A helical surface with a few greasy side chains scattered among charged and polar ones poses an awkward problem: a binder has to cover the hydrophobic atoms while replacing the water around their neighbors. The target here was the E component of the type III secretion needle from Paraburkholderia, and the binder was a nanobody. All structures and binding outcomes below were estimated by computation, and none was measured.

Target sequence: MNLDDEMRDLRQADDAISAAQSRIGRQFELLQALDRDGHNTGQAEKLLAEMQKALQVMIQYRATIAAAIDSIKAKKL

Starting nanobody: QVQLQESGGGLVQPGGSLRLSCAASGSVVRNNGMGWYRQAPGKQREPVAISTSRGKTFYAEPVKGRFTISRDNAQNKVYLQMNSLKPEDTAVYYCWLQVPNSDEVSWGQGTQVTVSS

Backbone model:
Amino acid sequence: MNLDDEMRDLRQADDAISAAQSRIGRQFELLQALDRDGHNTGQAEKLLAEMQKALQVMIQYRATIAAAIDSIKAKKL
Amino acid sequence: QVQLQESGGGLVQPGGSLRLSCAASGSVVRNNGMGWYRQAPGKQREPVAISTSRGKTFYAEPVKGRFTISRDNAQNKVYLQMNSLKPEDTAVYYCWLQVPNSDEVSWGQGTQVTVSS
């Protein structure tokens, strides 16, 4: 395991987090459209909660990669 | 074309509060979803909160319980009350509006919020 591999994984994690945040933004738009038209929003709200839980898992995974990078850099001092 | 103008940003200590305001041109707030996104340095823009045209509110998990979105249809404004601010709340905050009869959204220019001791 080397710094280049960890940096690639960090970028991939950041890309996944960005995509998940974009999906949550679109879920906000769906909630507005459903509510505007008088439709029940319960299922869309439940999905929003699941999307936010998945995002938190991605953020935790990124944190483990960031810690590994810091450890590698500390060994090179 | 709807114009959005944010205000109320600034420098605040951790634990402090700020109230952001977004003024929209035209009488658009009454009938449209409006909300807030933010972008921290070196990060992608992320959703913060939405107020639907019928008054429901939804929040991103990191801000629940600390931030409150509200709207004033008569003044054509939306607000974001930010309490218990943390350094990770440091970002440029953007107002947005879903463009009527379109999938497109309109964005403001942003207002800087900095939470630092």

Numbering runs sequentially along each chain, without an antibody scheme. In the starting model, the nanobody's framework lay against target Ser18, Gln21 and Phe28, its CDR2 covered Phe28, Leu31, Gln32 and Asp35, and its CDR3 reached Glu29. Each step mutated the template, meaning the best nanobody up to that point.

## Step 1: Positions 52 and 54

Changing threonine 52 to tyrosine and arginine 54 to serine lowered predicted affinity sharply. In the template, these CDR2 residues both hydrogen bonded to target Asp35, Thr52 also resting against Gln32 and Arg54 against Arg36. The variant could not be placed reliably. Tyrosine may have been too bulky, or serine too short.

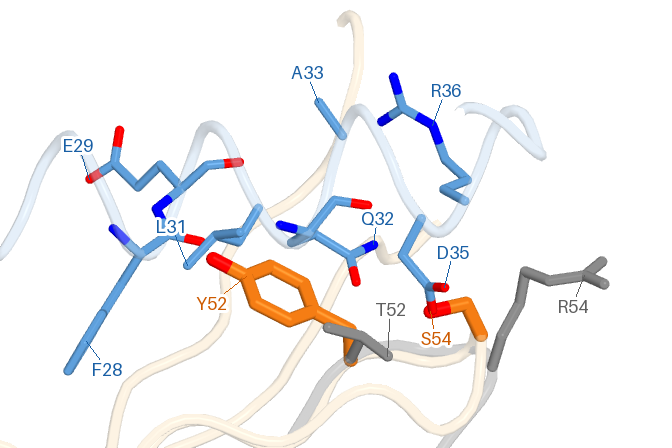
Threonine 52 to tyrosine and arginine 54 to serine are overlaid on the template pose near target Gln32, Asp35 and Arg36, with old side chains gray, new ones orange and target residues blue. Only one of the repeated predictions is pictured each time, with dashes for its possible hydrogen bonds; the text counts only contacts that most of the models share.

## Step 2: Positions 28, 99 and 103

The combination of valine 28 to threonine, valine 99 to aspartate and aspartate 103 to glycine ranked far lower. None of these CDR1 and CDR3 residues had touched the target consistently, so the contacts do not explain why no dependable complex emerged.

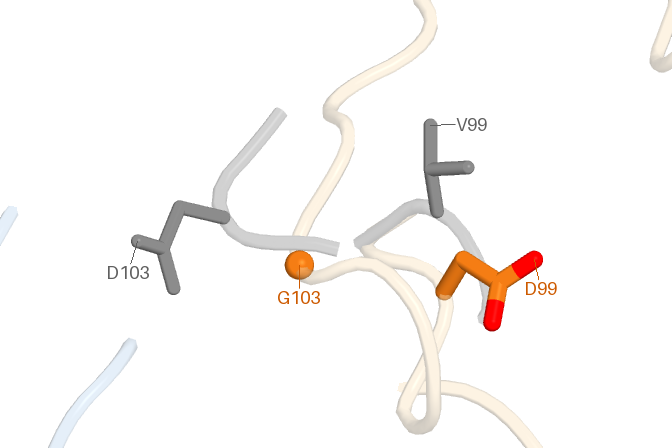
Aspartate 103 to glycine and valine 99 to aspartate are overlaid on the template pose, with no target residue near enough to draw.

## Step 3: Positions 31, 33 and 53

With asparagine 31 to arginine, glycine 33 to alanine and serine 53 to threonine, computed binding fell steeply. The binding mode became uncertain. Binder Ser53 had hydrogen bonded to target Gln32 through both backbone and side chain, while Gly33 grazed it and Asn31 had no steady partner. Extra methyl groups may have crowded that glutamine.

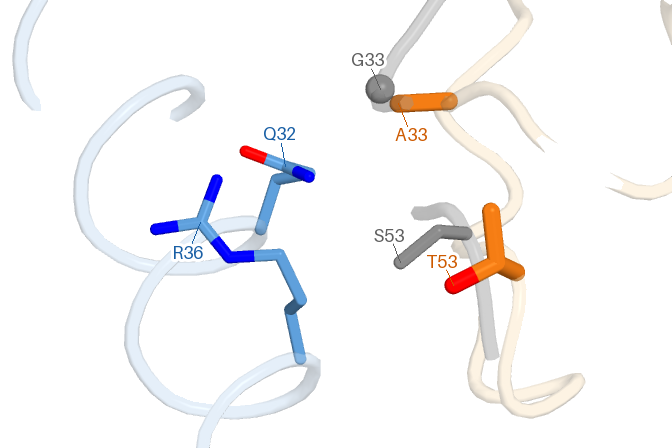
Serine 53 to threonine and glycine 33 to alanine are shown with target Gln32 and Arg36.

## Step 4: Positions 33, 56 and 96

The calculation strongly disfavored glycine 33 to proline, lysine 56 to leucine and tryptophan 96 to phenylalanine. It produced no trustworthy pose. Binder Lys56 had lain along target Asp35 and hydrogen bonded to Thr41, a bond leucine cannot make. The smaller ring at 96 might also have covered target Glu29 less well, and proline could have strained CDR1.

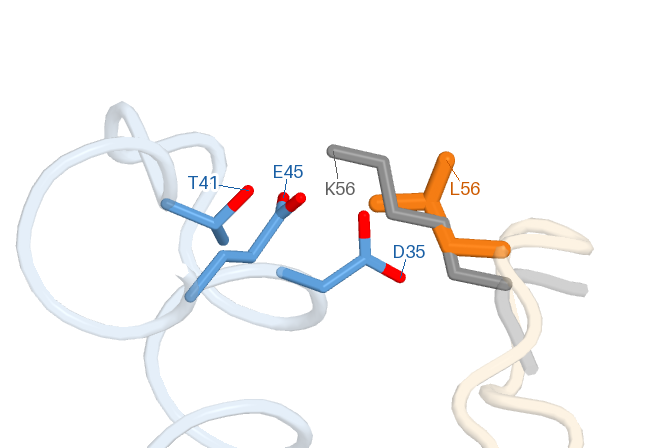
Lysine 56 to leucine appears beside target Asp35, Thr41 and Glu45.

## Step 5: Positions 54 and 103

Arginine 54 to histidine with aspartate 103 to phenylalanine ranked lower. The nanobody settled in a different pose. Instead of meeting target Asp35 and Arg36, binder His54 lay against Met1, Asp5 and Glu6 and hydrogen bonded to Asp9. Binder Phe103 found target Ala16 and Ala19, but these new contacts apparently did not make up for the old arrangement.

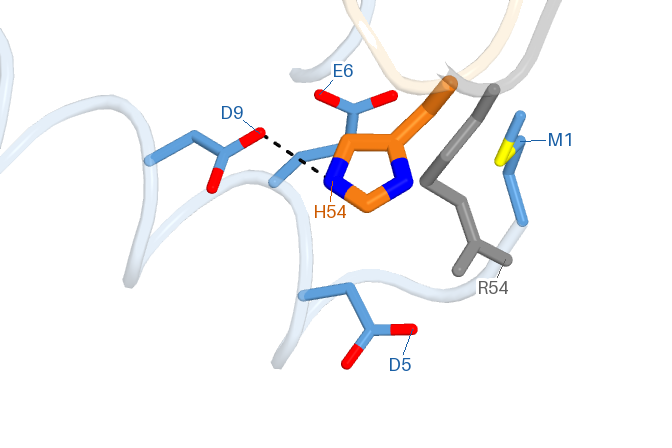
Arginine 54 to histidine is shown near target Met1, Asp5, Glu6 and Asp9, with the old binder overlaid on the new pose.

## Step 6: Positions 98 and 99

Mutating glutamine 98 to aspartate and valine 99 to aspartate was expected to hurt. Binder Gln98 had only brushed target Glu29 and Gln32, whereas Asp98 formed a salt bridge with Arg36, and position 99 stayed out of steady contact. However, binder Glu46 and Pro47 lost their packing against target Gln21, and Ser53 lost a hydrogen bond to Gln32. Those losses probably outweighed the new ion pair.

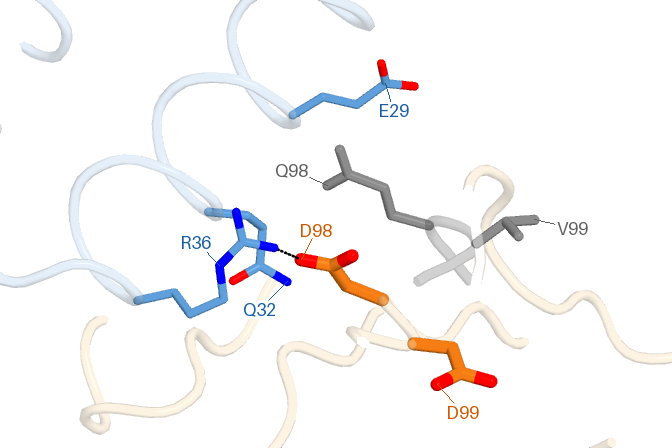
Glutamine 98 to aspartate and valine 99 to aspartate are drawn with target Glu29, Gln32 and Arg36.

## Step 7: Positions 33 and 52

Predicted affinity was much lower after glycine 33 to serine and threonine 52 to valine. No convincing complex was found. Valine has roughly threonine's shape but lacks the hydroxyl to bond with target Asp35. That is a plausible cause, although the side chain added at binder position 33, near target Gln32, could equally be responsible.

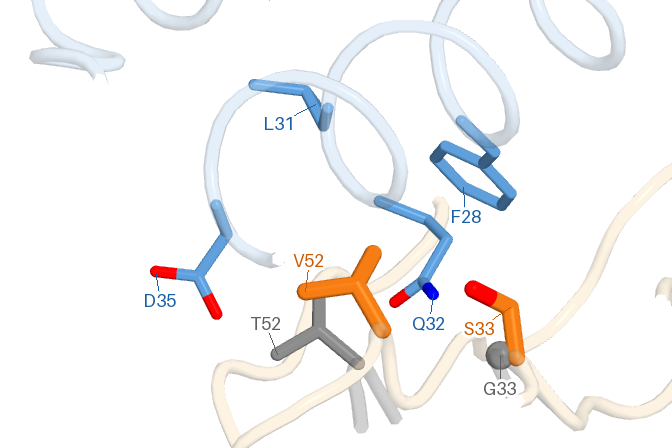
Threonine 52 to valine and glycine 33 to serine are overlaid on the template pose near target Gln32 and Asp35.

## Step 8: Positions 33, 55 and 58

Glycine 33 to asparagine, glycine 55 to alanine and phenylalanine 58 to valine together ranked far lower. The model could not settle on a pose. Binder Phe58 had covered target Phe28, Leu31 and Glu45, a span probably beyond valine. The glycines had only skimmed target Gln32 and Asp35, but may have allowed tight turns or close approach.

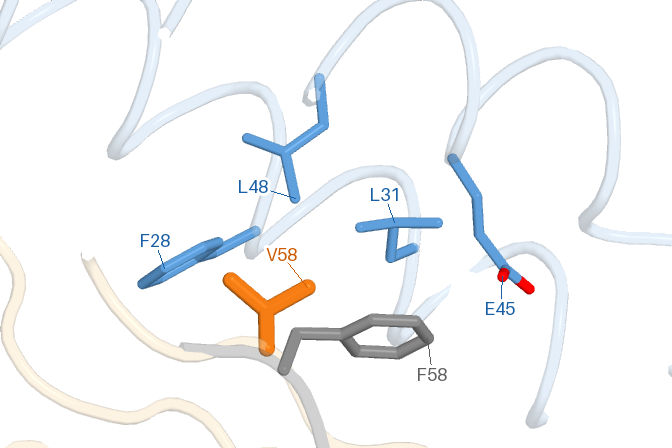
Phenylalanine 58 to valine is overlaid on the template pose among target Phe28, Leu31, Glu45 and Leu48.

## Step 9: Positions 53 and 105

Serine 53 to aspartate plus valine 105 to glycine sent computed binding far down. The placement was again unreliable. Aspartate cannot donate a side-chain hydrogen bond as serine can, which may have upset the pairing with target Gln32. Binder Val105 had made only glancing contact with target Glu29.

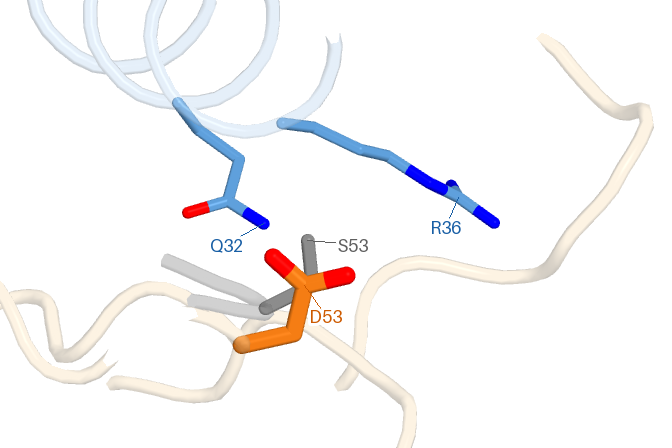
Serine 53 to aspartate is shown alongside target Gln32 and Arg36.

## Step 10: Positions 33 and 105

Next came glycine 33 to arginine and valine 105 to threonine, which were expected to hurt badly. No credible pose resulted. The original residues had been marginal neighbors of target Gln32 and Glu29, respectively. Since threonine preserves valine's size, the large arginine is the likelier suspect, though it was not tested alone.

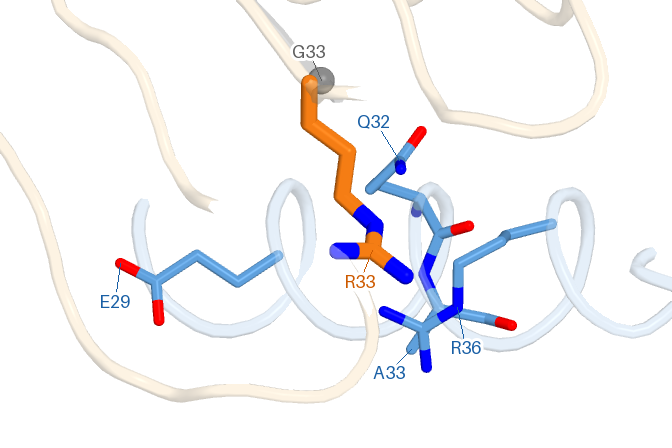
Glycine 33 to arginine is overlaid on the template pose near target Glu29, Gln32, Ala33 and Arg36.

## Step 11: Positions 54, 96 and 105

The calculation disfavored arginine 54 to lysine, tryptophan 96 to phenylalanine and valine 105 to serine. Binder Lys54 kept the charge but lost steady contact with target Asp35 and Arg36, suggesting that arginine's shape mattered. Binder Phe96 left target Glu29 and merely grazed Gln32, while Ser105 made no lasting contact. Elsewhere, binder Ile50 reached target Gln32, but Ser53 lost a hydrogen bond there and Pro47 slipped off Gln21.

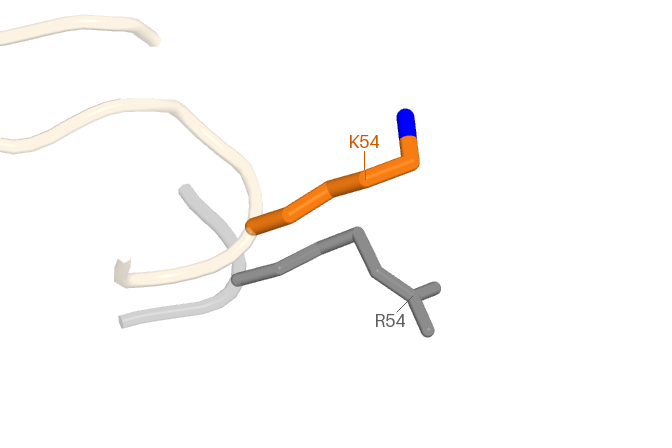
Arginine 54 to lysine is shown with the old binder overlaid on the new pose and no target residue within drawing range.

## Step 12: Positions 58, 98 and 100

With phenylalanine 58 to tyrosine, glutamine 98 to asparagine and proline 100 to aspartate, the design ranked higher. Binder Tyr58 kept the ring's contacts with target Phe28, Leu31 and Glu45, reached Leu48, and added a hydrogen bond to Glu45. Its hydroxyl seems suited to the acidic rim of this hydrophobic patch.

In CDR3, Asp100 formed a salt bridge with target Arg36 where proline had no steady partner, and Asn98 only brushed target Glu29. The gain cannot be assigned to one mutation, and all three entered the template.

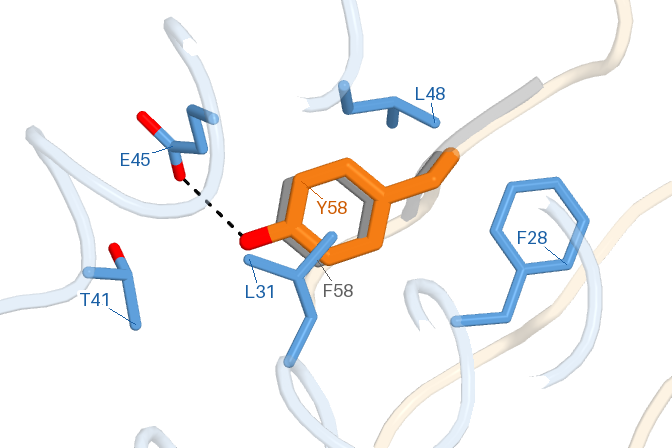
Phenylalanine 58 to tyrosine is drawn with target Phe28, Leu31, Thr41, Glu45 and Leu48.

## Step 13: Positions 101 and 105

Asparagine 101 to arginine and valine 105 to serine raised predicted affinity. Binder Asn101 had lacked a steady contact, whereas Arg101 formed a salt bridge with target Asp37, apparently worth the cost of approaching the positive Arg36. Binder Ser105 skimmed target Glu29 much as valine had. Both mutations were carried forward.

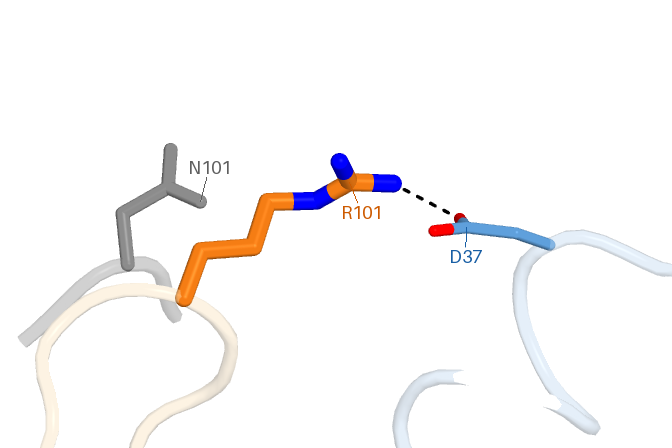
Asparagine 101 to arginine is shown next to target Asp37.

## Step 14: Positions 33 and 100

Computed binding dropped a long way with glycine 33 to proline and aspartate 100 to tyrosine. The complex could not be modelled with confidence. Tyrosine removed the charge that paired with target Arg36, but every earlier variant lacking binder Gly33 had also lost a reliable pose, so this does not measure that salt bridge's worth.

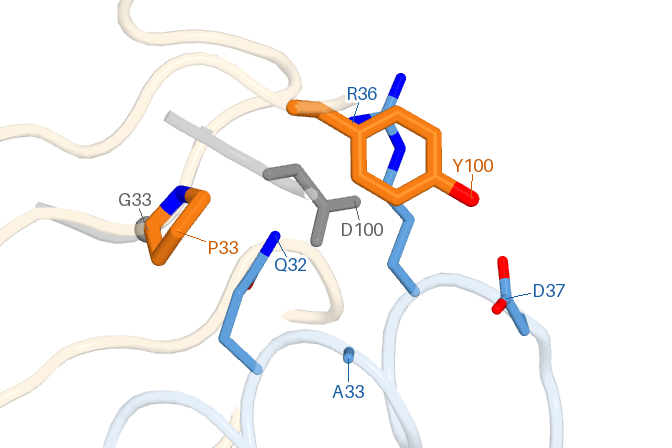
Aspartate 100 to tyrosine and glycine 33 to proline are overlaid on the template pose near target Gln32, Arg36 and Asp37.

## Step 15: Positions 56 and 59

Lysine 56 to serine combined with tyrosine 59 to arginine ranked far lower. The pose changed, with binder Ser56 hydrogen bonding to target Glu6 instead of meeting Asp35 and Thr41. Binder Arg59 had no steady contact, where Tyr59's backbone had bonded to target Gln52. Losing the long, positive lysine beside an acidic surface may have contributed.

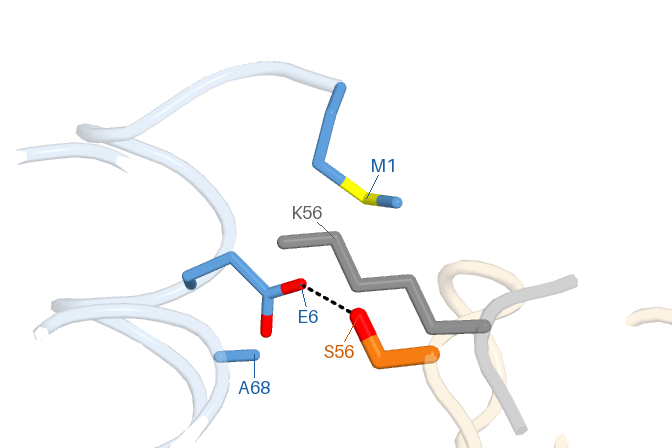
Lysine 56 to serine is shown near target Met1, Glu6 and Ala68, with the old binder overlaid on the new pose.

## Step 16: Positions 52 and 58

Threonine 52 to asparagine and tyrosine 58 to leucine were heavily disfavored by the calculation. No dependable pose remained. Asparagine is polar, but may not reproduce threonine's fit between target Gln32 and Asp35. Leucine offers neither a ring for target Phe28 nor a hydroxyl for Glu45.

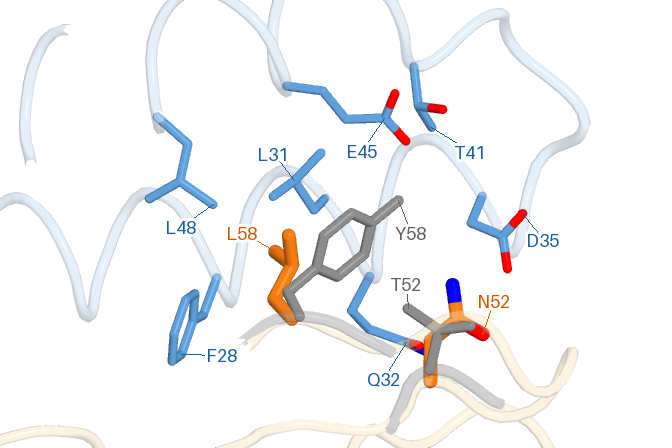
Tyrosine 58 to leucine and threonine 52 to asparagine are overlaid on the template pose near target Phe28, Gln32, Asp35 and Glu45.

## Step 17: Positions 32 and 50

After asparagine 32 to serine and isoleucine 50 to methionine, computed binding went up. Binder Met50 retained isoleucine's contact with target Phe28 and extended to Gln32, plausibly because it is longer and more flexible. Binder Ser32, like the asparagine, only grazed target Gln32. Binder Gln44 also regained contact with target Ser18, and Arg101 settled against Arg36. The pair joined the template, their separate effects unknown.

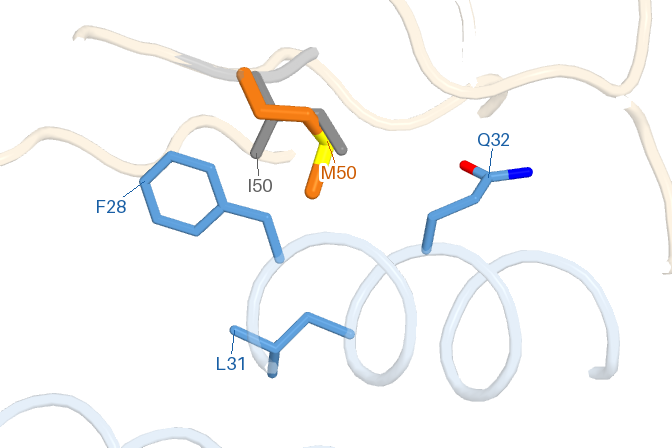
Isoleucine 50 to methionine is drawn with target Phe28, Leu31 and Gln32.

## Step 18: Positions 56, 59 and 101

Lysine 56 to asparagine, tyrosine 59 to phenylalanine and arginine 101 to leucine gave a much lower predicted affinity. The variant had no reliable placement. In this template, binder Lys56 had a salt bridge with target Glu45 and Arg101 had one with Asp37, so neutralizing them was probably costly. Binder Tyr59 had bonded to target Gln52 through its backbone, which phenylalanine could in principle preserve.

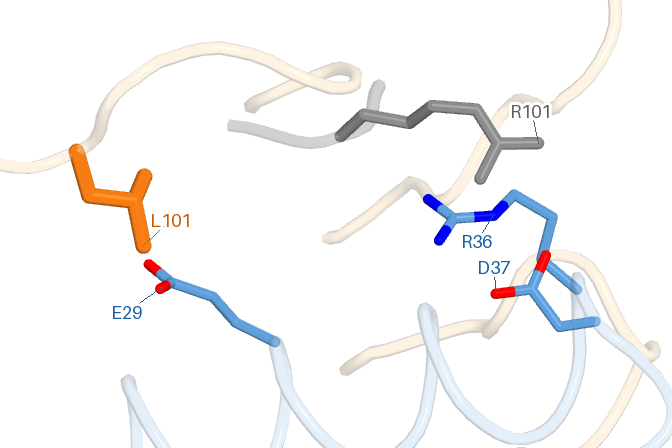
Arginine 101 to leucine is overlaid on the template pose near target Glu29, Arg36 and Asp37.

## The resulting design

The best design was the template from step 17, which ranked far higher than the start and had a confidently predicted interface. It carried Ser32, Met50, Tyr58, Asn98, Asp100, Arg101 and Ser105.

Final nanobody: QVQLQESGGGLVQPGGSLRLSCAASGSVVRNSGMGWYRQAPGKQREPVAMSTSRGKTYYAEPVKGRFTISRDNAQNKVYLQMNSLKPEDTAVYYCWLNVDRSDESSWGQGTQVTVSS

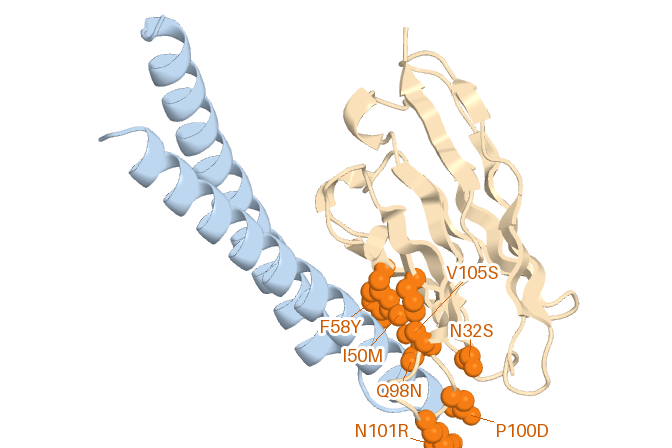
The whole final complex is shown with the target pale blue, the binder pale orange and side chains that differ from the start as orange spheres.

## What this target wants

The predictions favored covering the hydrophobic patch around target Phe28, Leu31 and Leu48 with binder Pro47, a flexible Met50 and an aromatic Tyr58 whose hydroxyl reached target Glu45. Beside it, they favored small hydroxyl residues at binder positions 52 and 53 for target Asp35 and Gln32, with Arg54 along Asp35 and Arg36.

The favored charges were complementary: binder Lys56 for target Glu45, Asp100 for Arg36 and Arg101 for Asp37. Binder Trp96 covered target Glu29, while Glu46 held target Gln21 and the backbones of binder residues 59 and 61 held Gln52.

The calculations argued against replacing binder Gly33, Thr52, Ser53, Arg54 or Lys56, shrinking Trp96, putting an aliphatic residue at 58, or gaining a salt bridge at the expense of existing contacts. Because mutations always came in groups, these preferences remain inferences.